Interviewer: The site includes a methionine, with a leucine beside it, on one of the target's helices. The target is a nucleotidyltransferase domain-containing protein from Actinomycetota, with this sequence: MEMNSKQVRAALREAGVGVAYLFGSRARADARPDSDVDIGLLLDEPLGLMGELRLATRISEALQVADVDVVDLSRAPLGLRGRVVQEGRLLLDDDPNRRVAFEVRTRMQYFDEHPTLQRLARAHIAHVAERGLNG

The helical minibinder starts as: QLERFYMRLKQMNEILQSMDDDEVEELLEELDETADKFFELVKAVEESEEDEEDAEEFNEMFKAIKKEFKEIFYKVDELMQ

Structure prediction before any mutation:
Amino acid sequence: MEMNSKQVRAALREAGVGVAYLFGSRARADARPDSDVDIGLLLDEPLGLMGELRLATRISEALQVADVDVVDLSRAPLGLRGRVVQEGRLLLDDDPNRRVAFEVRTRMQYFDEHPTLQRLARAHIAHVAERGLNG
Amino acid sequence: QLERFYMRLKQMNEILQSMDDDEVEELLEELDETADKFFELVKAVEESEEDEEDAEEFNEMFKAIKKEFKEIFYKVDELMQ
């Protein structure tokens, strides 16, 4: 079953979702047939636990896959949002302005706040500066 | 994923504690048993520190725990209908 199927998009729209991403192992080229399906959602109002599980069930039935998980990206930690923006694939985009705003904000925050990126950037700058000062 | 599942266990517990239904006590016991298995998995993962063979075992244990939680969800969802 295609991840972009009409049935998956219909389930998302019925739940009030305008923007959704496939992420995790299924978004990468190394996915196995039994890999989990991870779907990230942009939501104005949270679905809550039961809403998320009901949506996951509908998608599981549409895809004939046992393990579907949905995640509210509007309320997710930055690390997860950053991975979705970096590695995810778009499943539904009924609201392009919202999608772009989310992606831009997440990239800027991820760069500014992610210690690994800041540490690597500082190490590169320090290396260049040290060569210049000593050379 | 472990932190998200923990939050889902807490959320389901809150939902069940708020319900006034004859079957709620049994479902709370089922949730508690599932949570105990999850906490033992978390402890085992923390003590392990590494091995690919252990990682596959932990993933299978986690899948089984998630399946138990899904069964509880189906029962709760039916009660709410």

What kind of evidence do we have?

Designer: Every structure and binding effect here comes from computation, with no measurement behind it. Each mutant is compared with the parent sequence, the best binder design up to that point.

Interviewer: Phe69, on the binder's third helix, rests against the target's Leu49. Does Phe69→Leu leave the target bound more firmly?

Designer: No, less firmly, the predictions say. Leucine makes no lasting contact, probably because it lacks the ring's reach, and binder Arg4 loses its hydrogen bond to the backbone of target Val70.

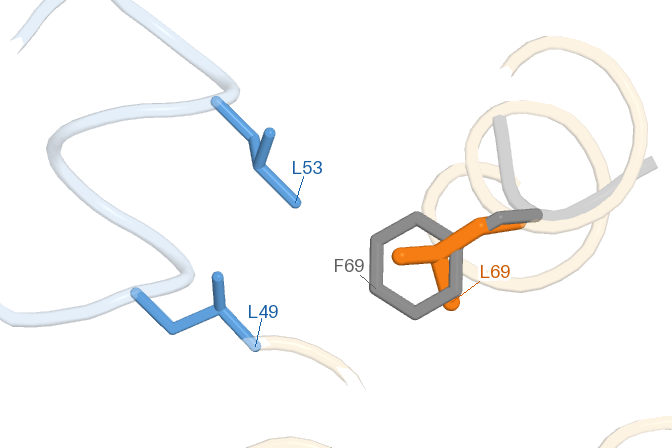
Phe69→Leu near target Leu49 and Leu53, with the old side chain gray, the new one orange and target residues blue. In every panel, a dashed line is a polar contact in that particular model; the text follows the consensus of the predictions, so the two can differ.

Interviewer: Binder Ile15 touches the target's Leu49 and Met50, Phe73 lies against its Met50, Leu53 and Arg54, and Tyr74 grazes its Thr57. Do Ile15→Glu, Phe73→Trp and Tyr74→Asp together enhance binding?

Designer: No, they sharply reduce predicted binding, and no reliable complex emerges. A charge beside greasy residues or an oversized ring could be responsible, but the changes can't be separated.

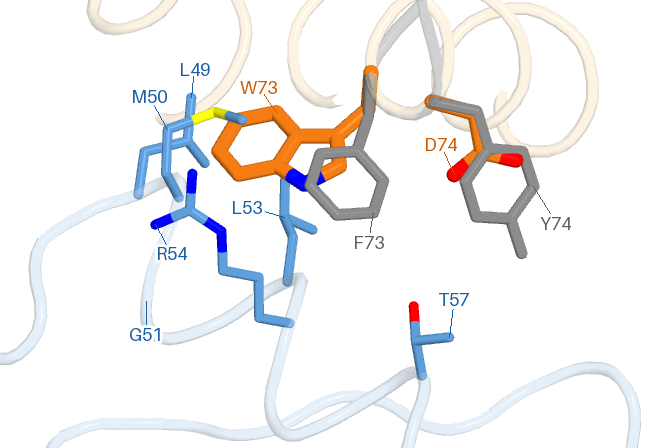
Phe73→Trp and Tyr74→Asp overlaid on the parent's pose, near target Met50, Leu53, Arg54 and Thr57.

Interviewer: In which direction does Ile15→Arg alone push binding, at that first-helix contact with target Leu49 and Met50?

Designer: Downward, as modelled. Arginine only brushes the pair. Binder Arg4 gains a salt bridge to target Asp38, but it and binder Lys70 lose hydrogen bonds to the target's backbone. This spot seems to prefer a nonpolar side chain to either charge.

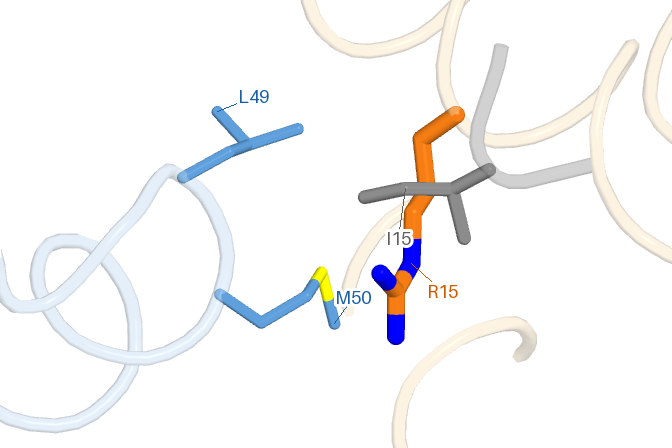
Ile15→Arg beside target Leu49 and Met50.

Interviewer: Binder Arg4 pairs with the target's Asp69, hydrogen-bonds to its Val70 backbone and leans on its Val71. Is the hold firmer with Arg4→Glu?

Designer: No, it is predicted to be far weaker, with no trustworthy placement. Glutamate presumably faces repulsion from the target's aspartate, and it cannot donate that hydrogen bond.

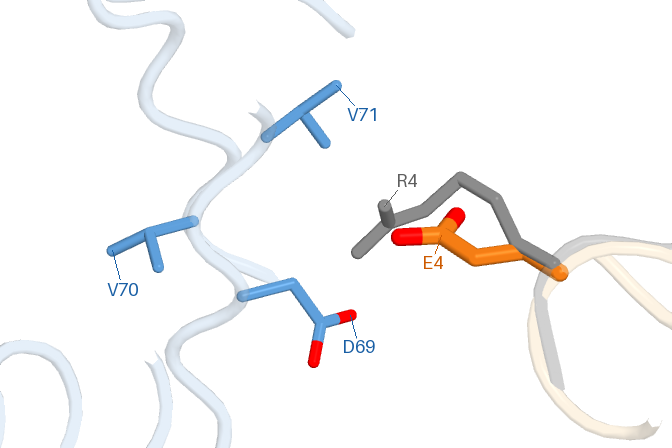
Arg4→Glu near target Asp69, Val70 and Val71.

Interviewer: Binder Arg8 touches the target's Leu49, forms salt bridges with its Glu52 and Asp69, and bonds to its Val70 backbone. Asn59 and Met61, on the third helix, have no stable contacts. Does combining Arg8→Lys, Asn59→Arg and Met61→Gln enhance binding?

Designer: Yes, predicted binding improves, and this mutant becomes the parent sequence. Lys8 keeps only target Leu49 and Asp69, Arg59 meets target Arg32 despite their like charges, and Gln61 stays clear. Elsewhere, binder Arg4 trades its backbone bond for a salt bridge to target Asp38, and binder Met12 reaches target Met50. With such mixed gains and losses, no single change earns the credit.

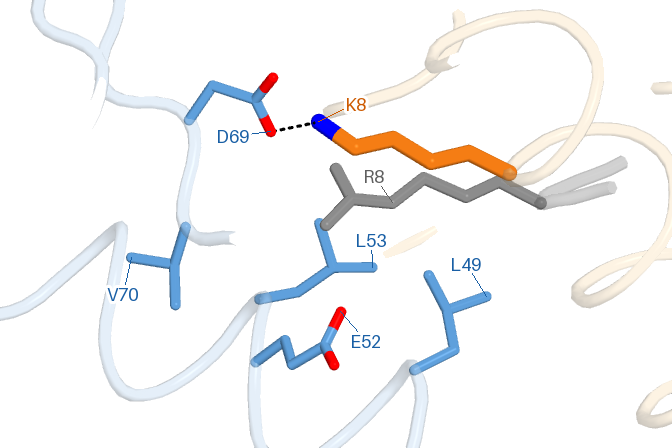
Arg8→Lys among target Leu49, Glu52, Leu53, Asp69 and Val70.

Interviewer: Which way does Phe73→Met push binding, replacing the binder's ring against target Met50, Leu53 and Arg54?

Designer: Steeply downward in the predictions, which find no dependable pose. Methionine is hydrophobic too, so the ring's flat, rigid shape probably matters.

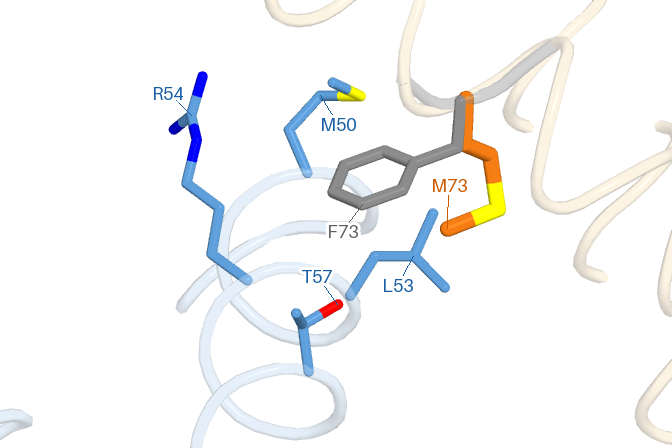
Phe73→Met overlaid on the parent's pose, near target Met50, Leu53, Arg54 and Thr57.

Interviewer: Binder Met12 touches target Leu49 and Met50, Arg59 meets target Arg32, and Tyr74 skims target Thr57. I'm curious whether Met12→Phe, Arg59→His and Tyr74→Met give a firmer grip.

Designer: No, the computed grip is much weaker. Phe12 keeps both partners, while His59 and Met74 make no lasting contact. Despite some new contacts elsewhere, binder Val76, Asp77 and Met80 all come off target Met50. The bulkier Phe12 may pry the third helix away, though it isn't tested alone.

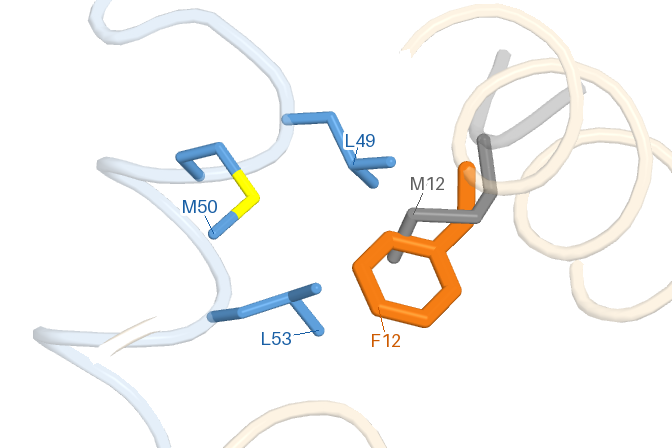
Met12→Phe beside target Leu49, Met50 and Leu53.

Interviewer: Binder Phe73 has the target's positive Arg54 as a partner, along with Met50 and Leu53. Does Phe73→Glu enhance binding?

Designer: No, expected binding falls greatly, and the binder finds no convincing position. Any attraction to the arginine apparently cannot replace the ring's fit against the nonpolar residues.

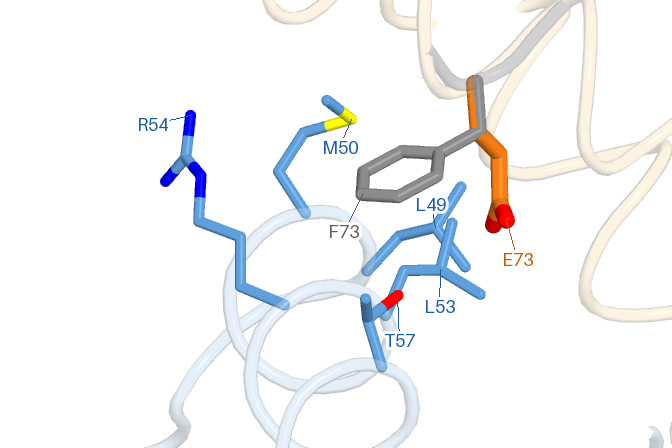
Phe73→Glu overlaid on the parent's pose, near target Met50, Leu53 and Arg54.

Interviewer: Binder Lys8 contacts target Leu49 and Asp69, Lys63 just reaches target Asp34 and Asp67, and Lys66 pairs with target Asp36 and Asp67. Where do Lys8→Glu, Lys63→Arg and Lys66→Phe send binding?

Designer: Far downward, by prediction, with no credible complex. Stripping positive charge from a face that meets so many aspartates is the likely cause, though the blame can't be divided.

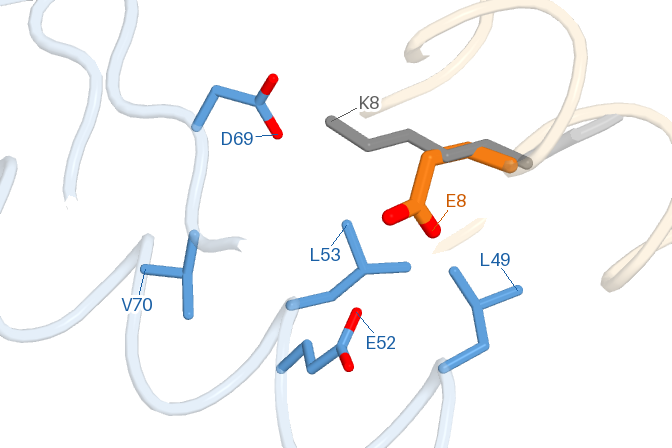
Lys8→Glu overlaid on the parent's pose, near target Leu49, Glu52 and Asp69.

Interviewer: Do Lys8→Phe, Tyr74→Ile and Met80→Glu hold the target more firmly? Lys8 has those same partners, Tyr74 grazes target Thr57, and Met80 rests on target Met50.

Designer: No, far less firmly as computed, and the placement is again uncertain. Phe8 cannot form a salt bridge, and Glu80 would put a charge against methionine. Either could hurt.

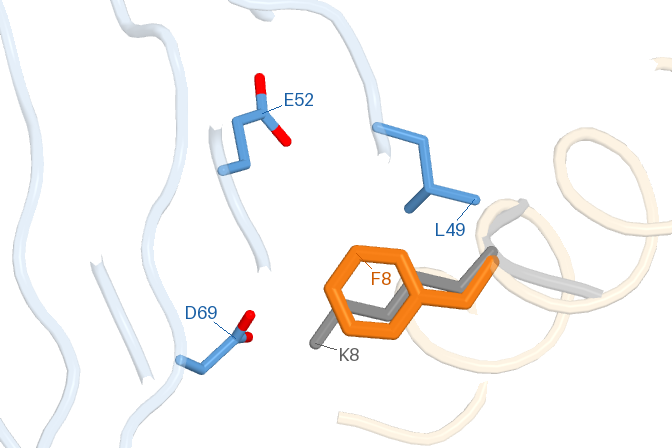
Lys8→Phe overlaid on the parent's pose, near target Leu49, Glu52 and Asp69.

Interviewer: Binder Arg4 now pairs with the target's Asp38 and Asp69 and touches its Val71. Does Arg4→Tyr enhance binding?

Designer: Yes, it enhances predicted binding and is carried forward. The binder shifts, and tyrosine nestles against the target's Val71, Ala76 and Leu80, hydrogen-bonding to its Glu52 and its Asp72 backbone. Binder Gln1, Met7 and Lys63 gain contacts, while Lys8 loses its salt bridge to target Asp69. A ring with a polar tip seems to suit this partly greasy recess better than a charge does.

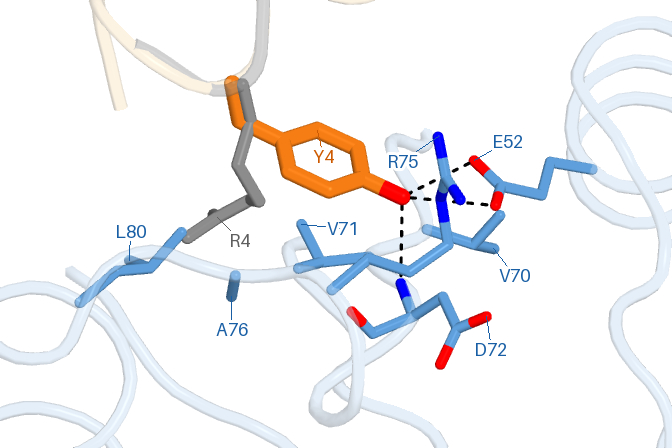
Arg4→Tyr, with the old binder overlaid on the new pose, among target Glu52, Val71, Asp72, Ala76 and Leu80.

Interviewer: Binder Leu9 and Lys10 have no regular partners, while Met80 touches target Met50. In which direction do Leu9→Gln, Lys10→Phe and Met80→Phe push binding?

Designer: Strongly downward in the modelling, leaving no reliable arrangement. Phe80 might crowd the target's methionine, or Gln9 might loosen the binder's own fold, but neither is isolated.

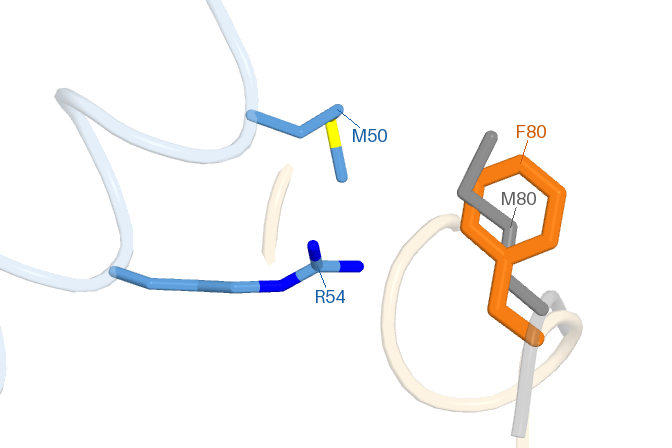
Met80→Phe overlaid on the parent's pose, near target Met50 and Arg54.

Interviewer: Glu46, on the binder's second helix, has no stable contact with the target. Does Glu46→Pro make the hold firmer?

Designer: No, it is expected to be about as firm, so the parent sequence stays. Proline makes no contact either. It often disrupts helices, but may be tolerated near this one's end.

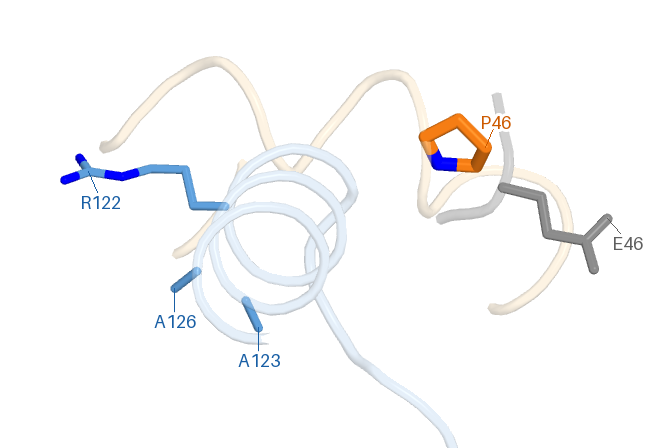
Glu46→Pro, shown with target Arg122, Ala123 and Ala126.

Interviewer: At the binder's tip, Gln1 hydrogen-bonds to target Asp38. Phe39 on the second helix and Glu50 in a loop lack steady partners. Do Gln1→Arg, Phe39→Ile and Glu50→Ile enhance binding?

Designer: No, they greatly reduce modelled binding. Arg1 forms a salt bridge with target Asp38, Ile39 meets target Ala129 and Gly132, and Ile50 stays clear. However, binder Tyr4 loses target Leu80, and binder Met7 loses target Arg75. The new contacts may come at the cost of how the first helix sits.

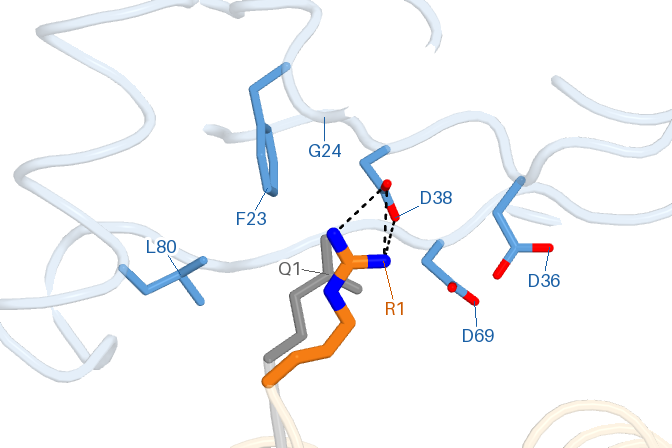
Gln1→Arg near target Phe23, Asp36, Asp38 and Asp69.

Interviewer: Binder Glu3 lightly touches target Pro77. Which way does Glu3→Lys move binding?

Designer: A long way down, the calculations suggest. Lysine lies more fully against the proline, but binder Gln1 loses target Asp38 and binder Met7 loses target Arg75. Reversing the charge may unsettle the start of the helix, where negative side chains are generally favorable.

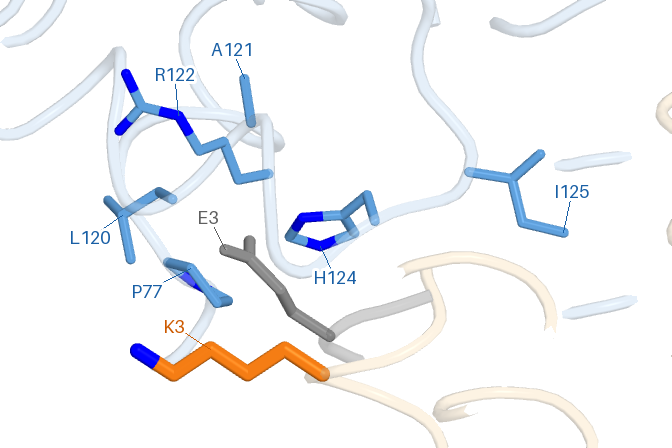
Glu3→Lys near target Pro77, Ala121 and Ile125.

Interviewer: Binder Tyr6 and Gln17 make no consistent contact, and Lys70 bonds to the backbone of target Ala66. Is the target held more firmly with Tyr6→Ser, Gln17→Tyr and Lys70→Asp?

Designer: No, about as firmly by prediction, and they aren't kept. Ser6 hydrogen-bonds to target His124, and Tyr17 lies against and bonds to target Asn134. Asp70 gives up the backbone bond and only skims target Leu53. The gains and the loss may cancel.

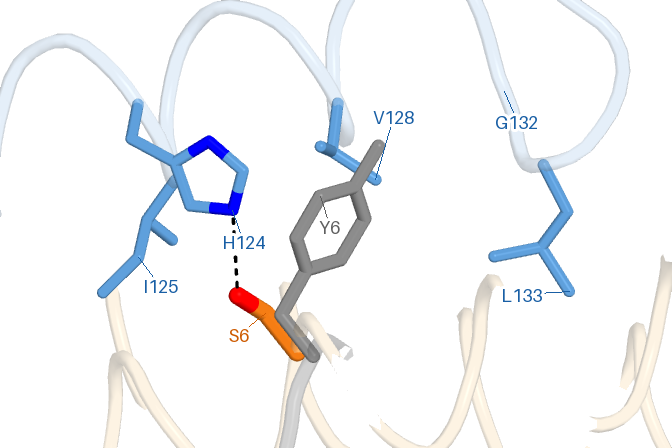
Tyr6→Ser near target His124, Ile125 and Val128.

Interviewer: Binder Asn13, like Tyr6, sits on the first helix without a steady partner. Do Tyr6→Trp and Asn13→Ser enhance binding?

Designer: No, computed binding drops sharply. Neither new residue engages the target, and binder Tyr4 slips off target Leu80. The contacts don't really explain so large a fall.

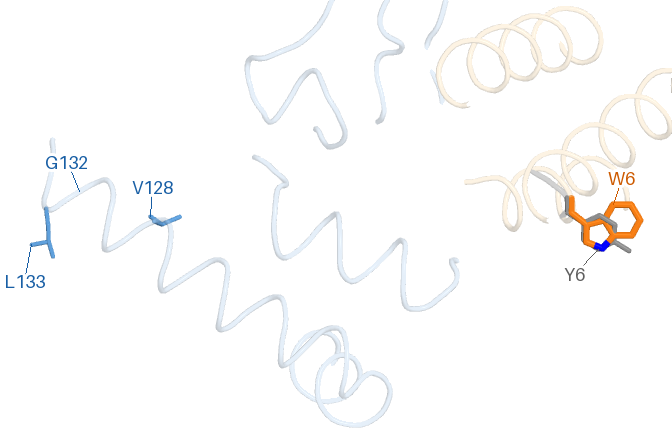
Tyr6→Trp, shown with target Val128, Gly132 and Leu133.

Interviewer: Leu2 on the binder's first helix and Glu57 on its third also lack stable contacts. In which direction do Leu2→Ser and Glu57→Leu push binding?

Designer: Upward, as predicted, making this the parent sequence. Ser2 just brushes target Ile125, and Leu57 makes no lasting contact. The interface offers little explanation, so the benefit may lie within the binder.

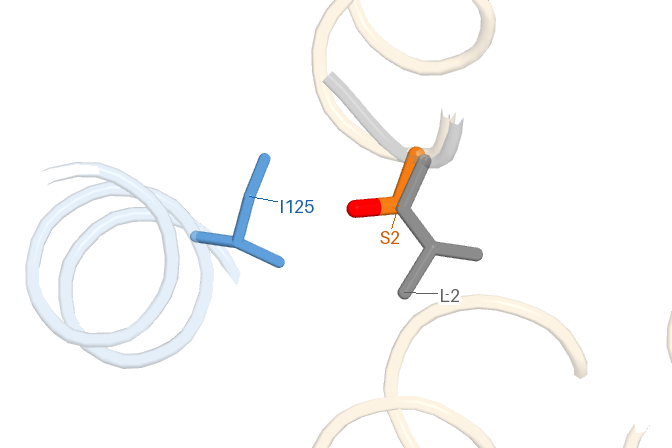
Leu2→Ser near target Ile125.

Interviewer: Binder Tyr4 sits against target Val71, Ala76 and Leu80, bonding to target Glu52 and the Asp72 backbone. Does restoring arginine with Tyr4→Arg give a firmer hold?

Designer: No, the modelled hold is weaker. The pose moves, and arginine touches target Val71 and regains salt bridges to target Asp38 and Asp69. Binder Lys8 takes over from Lys66 in pairing with that Asp69, and binder Phe69 leaves target Leu49. Again, filling the recess seems worth more than the charge pairs.

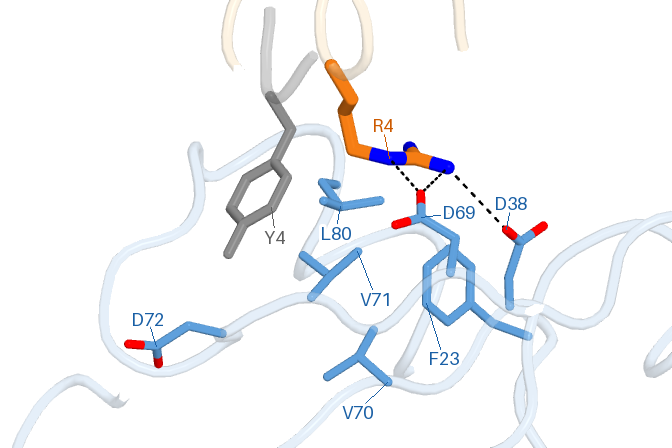
Tyr4→Arg among target Asp38, Asp69, Val71, Asp72 and Leu80.

Interviewer: Which design comes out best overall?

Designer: The one carrying Leu2→Ser, Arg4→Tyr, Arg8→Lys, Glu57→Leu, Asn59→Arg and Met61→Gln. It is predicted to bind far better than the starting design, with a confidently modelled interface. Its sequence is: QSEYFYMKLKQMNEILQSMDDDEVEELLEELDETADKFFELVKAVEESEEDEEDAELFREQFKAIKKEFKEIFYKVDELMQ

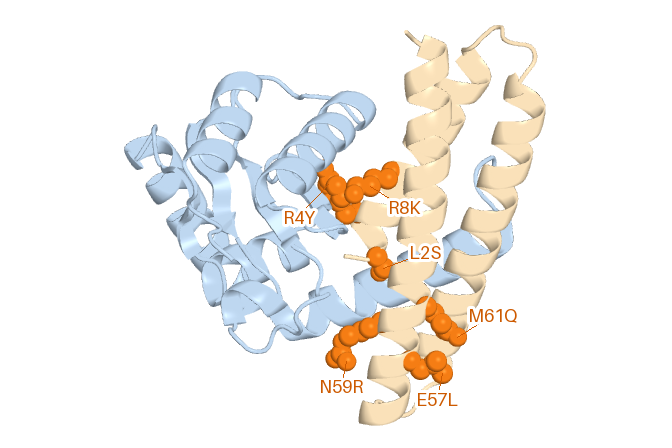
The final complex, with the target pale blue, the binder pale orange and side chains that differ from the start as orange spheres.

Interviewer: So what does this target want from a binder?

Designer: The predictions favor a nonpolar surface around the target's Leu49, Met50 and Leu53. That means phenylalanine at binder positions 69 and 73 and isoleucine at 15, supported by Met12, Val76 and Met80, with Asp77 pairing with target Arg54 at the edge. They favor tyrosine at binder position 4, offering both a ring and hydrogen bonds, and glutamate at 3.

Binder Lys63 and Lys66 complement the target's aspartates, and Lys8 lies against target Leu49, although support for these lysines comes from combined changes. In the final model, binder Tyr6, Asn13 and Phe39 also reach the target's stretch from Ile125 to Asn134.

The predictions argue against charges on the nonpolar patch, replacing either central phenylalanine, and acids facing the target's aspartates. They also warn against counting on an added salt bridge or contact when it disturbs the fit elsewhere.